Engineer: The target is a bacterial protein tyrosine phosphatase: MSGTTPGGVLFVCLGNICRSPLARAVLQHKASRRGVDHLLEVDSCGTGGWHAGDGADPRSVAVAARYGVELRHVARRFDPRSDPRRFGFIIAMDRSNIANLERAGLPPGRASLLRAFDPALAGAGPAGLEVPDPYYGGDDGFERVYAMIDTACDGLLDHVLRATRA

The starting minibinder is: QNPLLADGANAMSYENAVEFLRIKSNEDLQDFVDLARAEGEPELARAFARVAQPGLSDEERERHIREEAELLKRKGFKPPG

Predicted starting complex, target first:
């Protein structure tokens, strides 16, 4: 039996209903289409707990469906006792998410910004690597967020697969 | 059709309002002040500004958080996702 351990990826945003569930669904979809989903364990969570138990935002479900991506979700809060041990790749949407993860006990340097994996953004500083929270905006915000996530997840998947094969 | 306010059923609990105000930095809350003003919600804007007030001790900030969380709940503030 192979000694390869599945790649653990945890997406993190604020409330775990808009951005991080969408990123999870997109990465999972890409892995399935490439026949490599068995090499991944993908989940998502929020730095705040006020939506725990809720499904994804209907606008995230709708934008995912527009691109053929199934999104099924139950929101939860980051668990600093277990999540860092389960997931080798902790992927945040913005710098505020990282700050809140560190405040919750995550060691500095353990979380990465999702858009750091977008090859078109090589050399950008952290301010240029954020996925903005679309929650209070209109549907165009969700379309733009989907596009940011989609492109970054191509790069992230390649990165995780390389690490898993090693 | 105010994006900052819940349309009924998912009103924020007091405890969730406290958590929201605690987790936000003063700079993040200033963005909410600006948004609340733009949406015609001066009471919410004042609440966010009072928590984001510079120079507060930790105890003063916590007291303001707890006082203003009552307003967020009463107004039906819709927490972000």
């Amino acid at each position: 039996m192979s000694g390869t351990t599945p790649g653990g990826v945890l997406f993190v945003c604020l409330g775990n209903i808009c951005r991080s569930p969408l990123a999870r669904a997109v990465l999972q979809h890409k892995a399935s289409r490439r026949g490599v989903d068995h090499l991944l364990e993908v989940d998502s969570c929020g730095t705040g707990g006020w939506h725990a138990g809720d499904g994804a935002d209907p606008r995230s479900v709708a934008v995912a469906a527009r691109y053929g991506v199934e999104l099924r979700h139950v929101a939860r809060r980051f668990d600093p006792r277990s999540d860092p041990r389960r997931f080798g790749f902790i992927i945040a949407m913005d710098r505020s998410n990282i700050a809140n993860l560190e405040r919750a006990g995550l060691p500095p340097g353990r979380a990465s910004l999702l858009r750091a994996f977008d090859p078109a953004l090589a050399g950008a500083g952290p301010a240029g690597l954020e996925v903005p929270d679309p929650y209070y905006g209109g549907d165009d915000g969700f379309e733009r967020v989907y596009a940011m996530i989609d492109t970054a997840c191509d790069g992230l998947l390649d990165h995780v697969l390389r690490a898993t094969r090693a | 059709q105010n994006p900052l306010l819940a349309d009924g059923a998912n009103a924020m609990s007091y405890e969730n309002a406290v958590e929201f105000l605690r987790i936000k930095s003063n700079e993040d809350l200033q963005d909410f002040v600006d948004l609340a003003r733009a949406e015609g919600e001066p009471e919410l804007a004042r609440a966010f500004a009072r928590v984001a007030q510079p120079g507060l001790s930790d105890e003063e900030r916590e007291r303001h958080i707890r006082e203003e969380a009552e307003l967020l709940k009463r107004k039906g503030f819709k927490p972000p996702g």

Where does it sit?

Analyst: Over the target's pocket at G15, N16 and I17, flanked by W50, H51, Y135 and Y136. Structures and outcomes here are computed, with no experimental test. Swapped residues are always the binder's, and the partners they touch are the target's.

Engineer: The first trial makes N16->Y, K78->R and G81->W. Binder N16 touches W50, K78 contacts Y135 and Y136, and G81 bonds to the pocket's backbone. Is this a poorer binder?

Analyst: Yes, predicted to be far poorer, with no reliable placement. Tryptophan may overfill the pocket, though the swaps aren't separated.

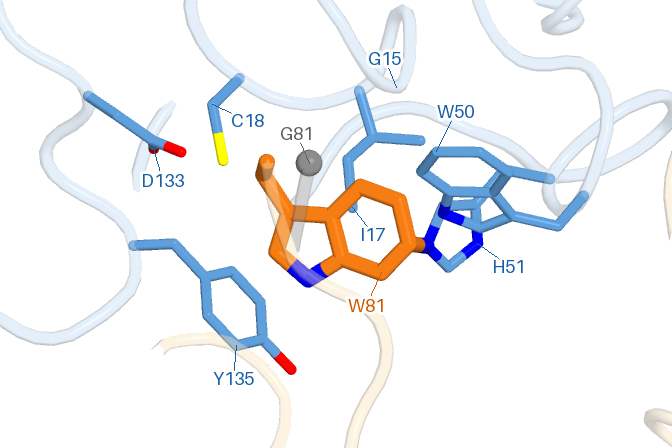
G81->W near target G15, I17 and D133, with the old side chain gray, the new orange and target residues blue. Dashes in these pictures mark polar contacts in a single prediction; the text counts only contacts that most of the models share.

Engineer: Next, D28->Q, L35->A and K78->M. D28 hydrogen-bonds to S96, L35 rests on Y136, and K78 on Y135. Up, down or flat?

Analyst: Far down in the prediction, without a dependable bound arrangement. Removing two charges and shrinking a hydrophobic contact could all contribute.

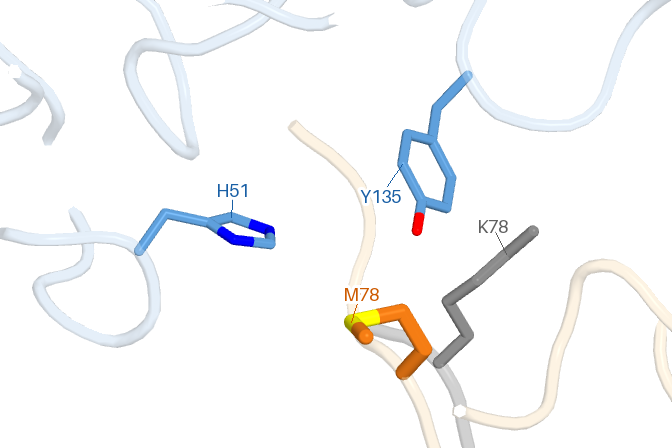
K78->M beside target H51 and Y135.

Engineer: What happens to binding with L5->I, K24->Q and F32->Y? L5 has no lasting contact, K24 grazes L14, and F32 lies against Y136.

Analyst: It likely rises greatly, and this becomes the incumbent. Y32 keeps the aromatic contact and Q24 also brushes W50, while binder I23 loses packing on T47 and N100. These small changes don't explain the gain.

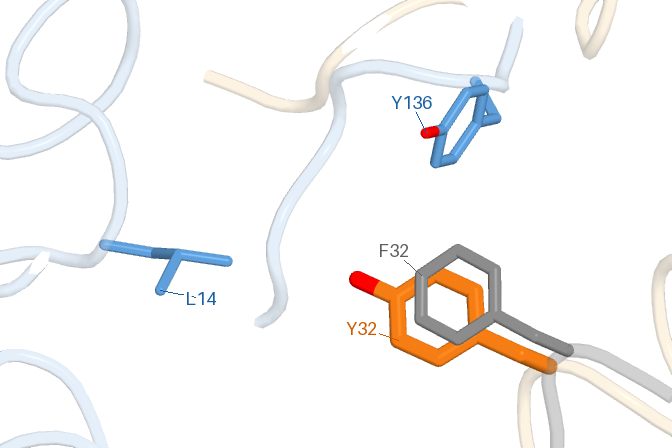
F32->Y with target L14 and Y136.

Engineer: What would you expect from M12->Y, F20->Y and P80->L? M12 makes no stable contact, F20 touches W50, and P80 nestles among L14, W50, Y135 and Y136.

Analyst: Expect much weaker binding. Y12 gains a hydrogen bond to H51 and Y20 stays on W50, but L80 loses L14 and proline's backbone bonds to W50 and H51. Proline's rigid ring probably shapes the tail for those bonds.

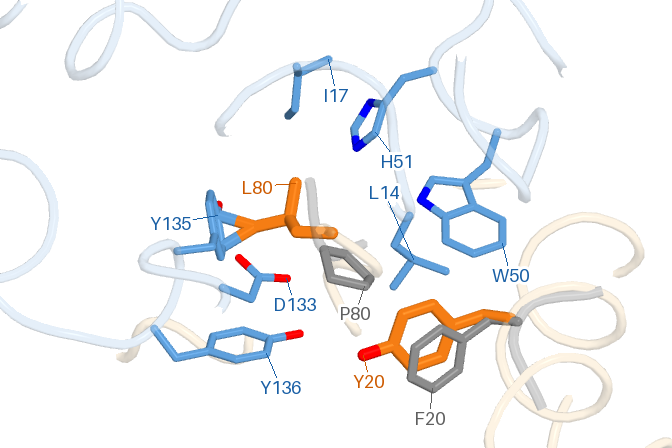
P80->L and F20->Y among target L14, W50, H51, Y135 and Y136.

Engineer: Now D28->E and P79->A. D28 bonds to S96; P79 touches W50 and bonds through its backbone to H51 and Y135. A poorer binder?

Analyst: Yes, predicted poorer. Those contacts all survive, so the cause is unclear, though alanine may loosen the tail.

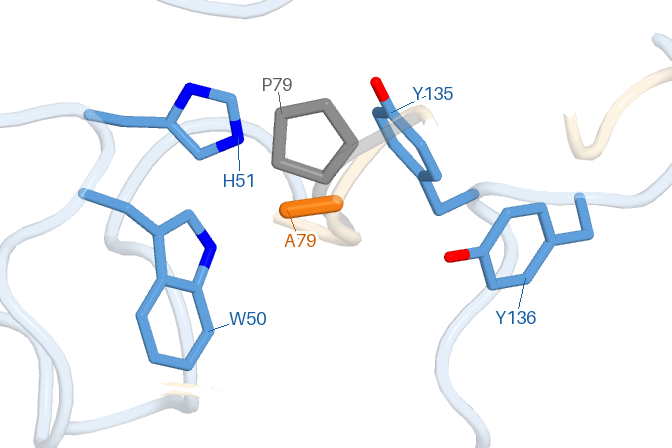
P79->A near target W50, H51 and Y135.

Engineer: Take P3->L, N16->D and G81->A. P3 touches Y136, binder N16 touches W50, and G81 bonds to the backbone of target G15, N16 and I17. Which way does binding move?

Analyst: Down, as modelled. L3 and D16 keep their partners. A81 presses against I17, C18 and Y135 but loses the I17 backbone bond, suggesting even a methyl group crowds the pocket.

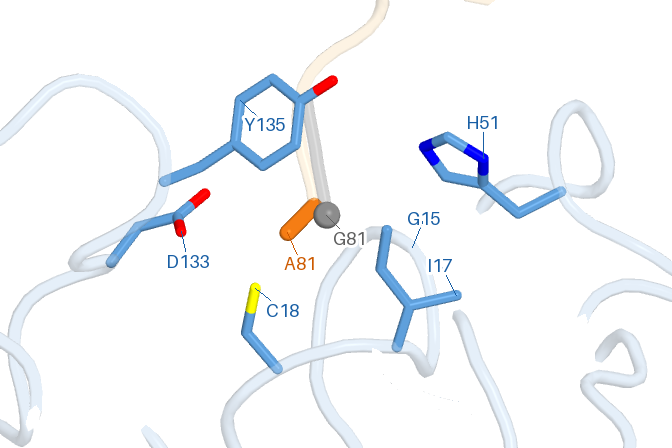
G81->A beside target G15, I17, C18 and Y135.

Engineer: What happens with P3->L, D28->H and F77->L? P3 and F77 lean on Y136, and D28 bonds to S96.

Analyst: Binding likely falls sharply. L3 only skims Y136, L77 loses it, and H28 forms no S96 bond. Weakening both patches together may be the cost.

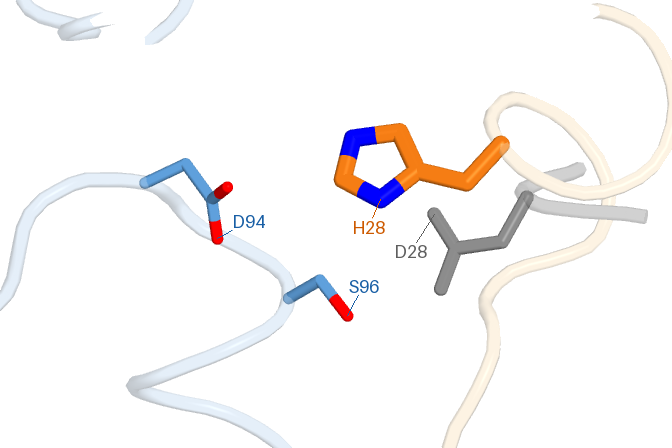
D28->H near target D94 and S96.

Engineer: And your expectation for E19->W and P80->F? E19 forms a salt bridge with R77, bonds to G49's backbone and touches G48 and W50. P80 sits between W50 and the tyrosines.

Analyst: Expect far weaker binding, with no trustworthy placement. Tryptophan cannot pair charges with R77, and phenylalanine may distort the tail.

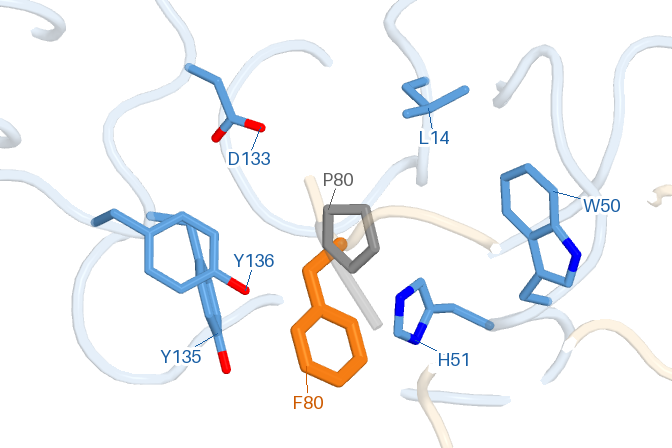
P80->F among target L14, W50, Y135 and Y136.

Engineer: Consider I23->L, D28->E and Y32->F. I23 touches L14 and W50 and bonds through its backbone to R103. D28 meets S96, and Y32 meets Y136. Poorer than the incumbent?

Analyst: No, predicted about equivalent, so the incumbent stays. L23 adds packing on N100 and moves its backbone bond there, and F32 keeps Y136. E28 retains S96 but approaches the like-charged D94, so gains and losses may cancel.

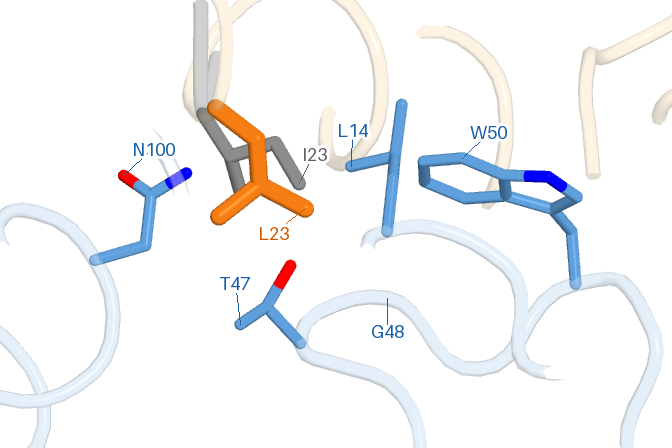
I23->L with target L14, W50 and N100.

Engineer: Up, down or flat for N16->L and E19->Y? Both binder residues touch W50, and E19 also holds R77 and G49.

Analyst: Steeply down, by prediction. L16 stays on W50. Y19 hydrogen-bonds to R77 and T47's backbone, but the salt bridge and G49 bond vanish. A neutral ring seems a poor substitute for the carboxylate.

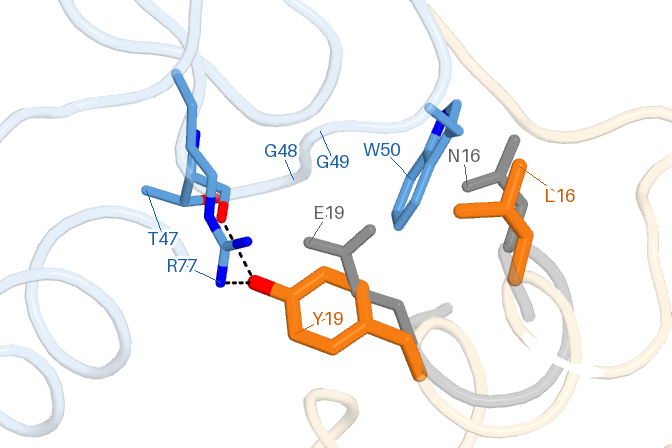
E19->Y and N16->L near target G49, W50 and R77.

Engineer: What becomes of binding with F20->L, D28->N and G81->A? The originals contact W50, S96 and the pocket's backbone, respectively.

Analyst: It likely drops a long way. L20 and N28 keep their partners, but A81 retains only the G15 backbone bond, and binder P80 loses Y135. Crowding may again displace the tail.

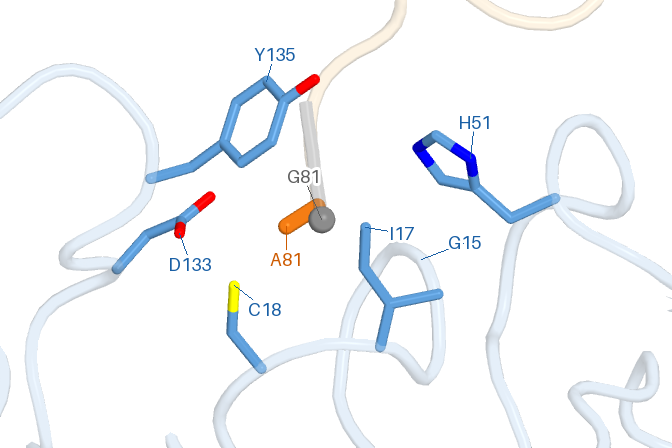
G81->A near target G15, I17 and C18.

Engineer: What would you expect of L4->A, D28->N and L35->M? Both leucines rest on Y136, and D28 bonds to S96.

Analyst: Weaker binding, probably. N28 and M35 hold their contacts, but A4 seems too short to reach Y136, and binder P80 loses its W50 packing.

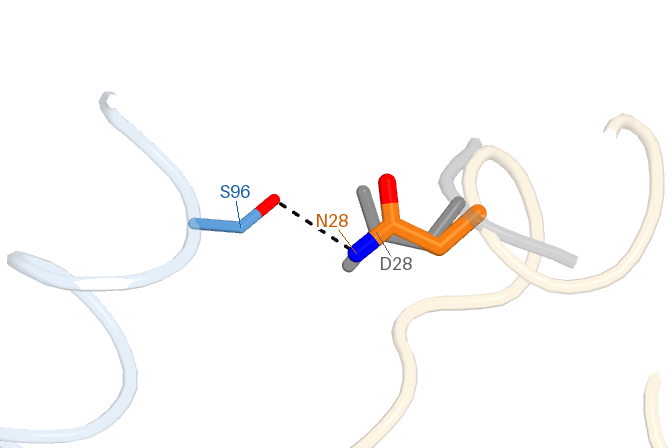
D28->N beside target S96.

Engineer: Then I23->L and K78->R. I23 contacts L14, W50 and R103; K78 lies on Y135 with a backbone bond to Y136. Is that a poorer binder?

Analyst: No, it is predicted better and becomes the incumbent. R78 preserves lysine's contacts, while L23 again packs and bonds with N100. Leucine's branching may fit better there, though either swap could be responsible.

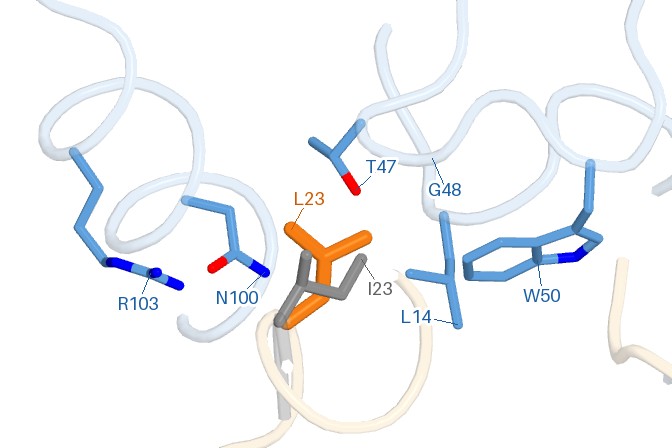
I23->L among target L14, W50, N100 and R103.

Engineer: Which direction for L23->I, Y32->L and G81->S? L23 touches L14, W50 and N100, Y32 touches Y136, and G81 bonds in the pocket.

Analyst: Far down in the model, and the binder shifts. I23 loses contact and L32 moves to W50. S81 bonds to D133 but keeps only G15 among its backbone partners, again suggesting little room for a side chain.

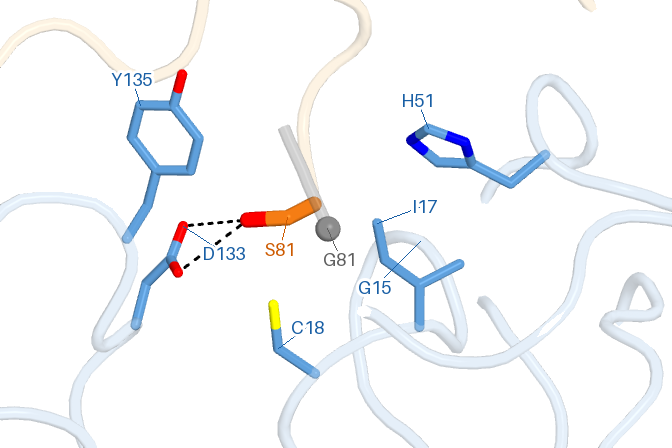
G81->S near target G15, I17 and D133.

Engineer: What happens with P3->L, F20->L and L23->N? P3 now grazes Y136, while F20 and L23 both cover W50.

Analyst: Binding likely falls heavily. L3 and L20 keep their partners. N23 gains side-chain bonds to T47 and N100 but leaves W50. Those bonds may not repay the thinner hydrophobic cover on the tryptophan.

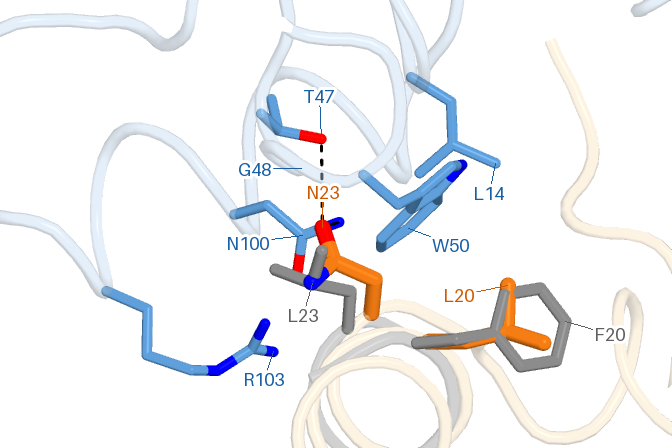
L23->N and F20->L near target T47, W50 and N100.

Engineer: What would you expect from N2->S, M12->V and R37->E? Only M12 has a steady contact, now with W50.

Analyst: Stronger binding, probably, making this the incumbent. None of the new residues holds a steady contact, and binder P79 loses its H51 packing and Y135 bond, so the contacts don't explain the improvement.

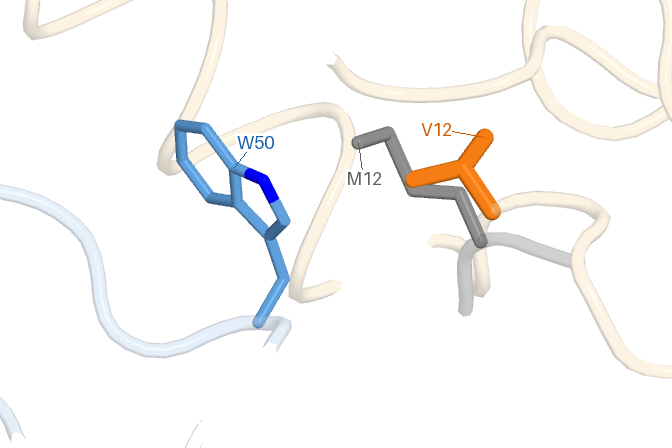
M12->V with target W50.

Engineer: Which design is best overall?

Analyst: That one, predicted to bind far better than the start. It carries N2->S, L5->I, M12->V, I23->L, K24->Q, F32->Y, R37->E and K78->R: QSPLIADGANAVSYENAVEFLRLQSNEDLQDYVDLAEAEGEPELARAFARVAQPGLSDEERERHIREEAELLKRKGFRPPG

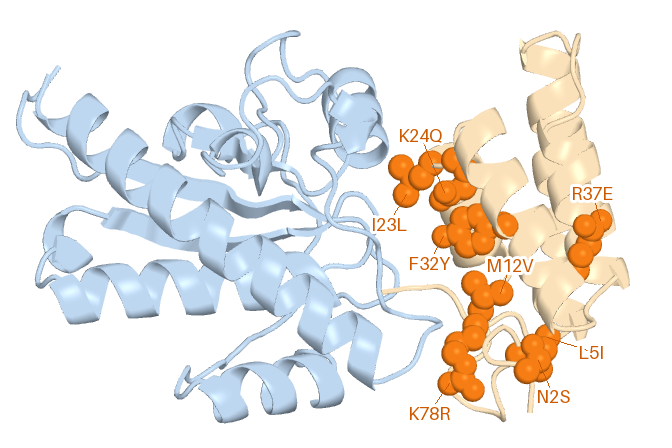
The final complex, target pale blue and binder pale orange, with changed side chains as orange spheres.

Engineer: So what does this target want?

Analyst: The predictions favor a compact tail, with binder P79 and P80 against target W50 and G81 bonding to the pocket's backbone. They favor acidic E19 opposite target R77, and hydrophobic F20 and L23 over W50, with L23 also reaching N100. The target's tyrosines suit binder L4, L35, an aromatic at 32 and a long basic residue at 78, while D28 supplies a bond to S96.

They disfavor any tested side chain at binder position 81, bulk at 80, aromatics at 19, and thinner packing on W50 or Y136 from the positions just named. Since swaps always come in groups, each preference remains an inference.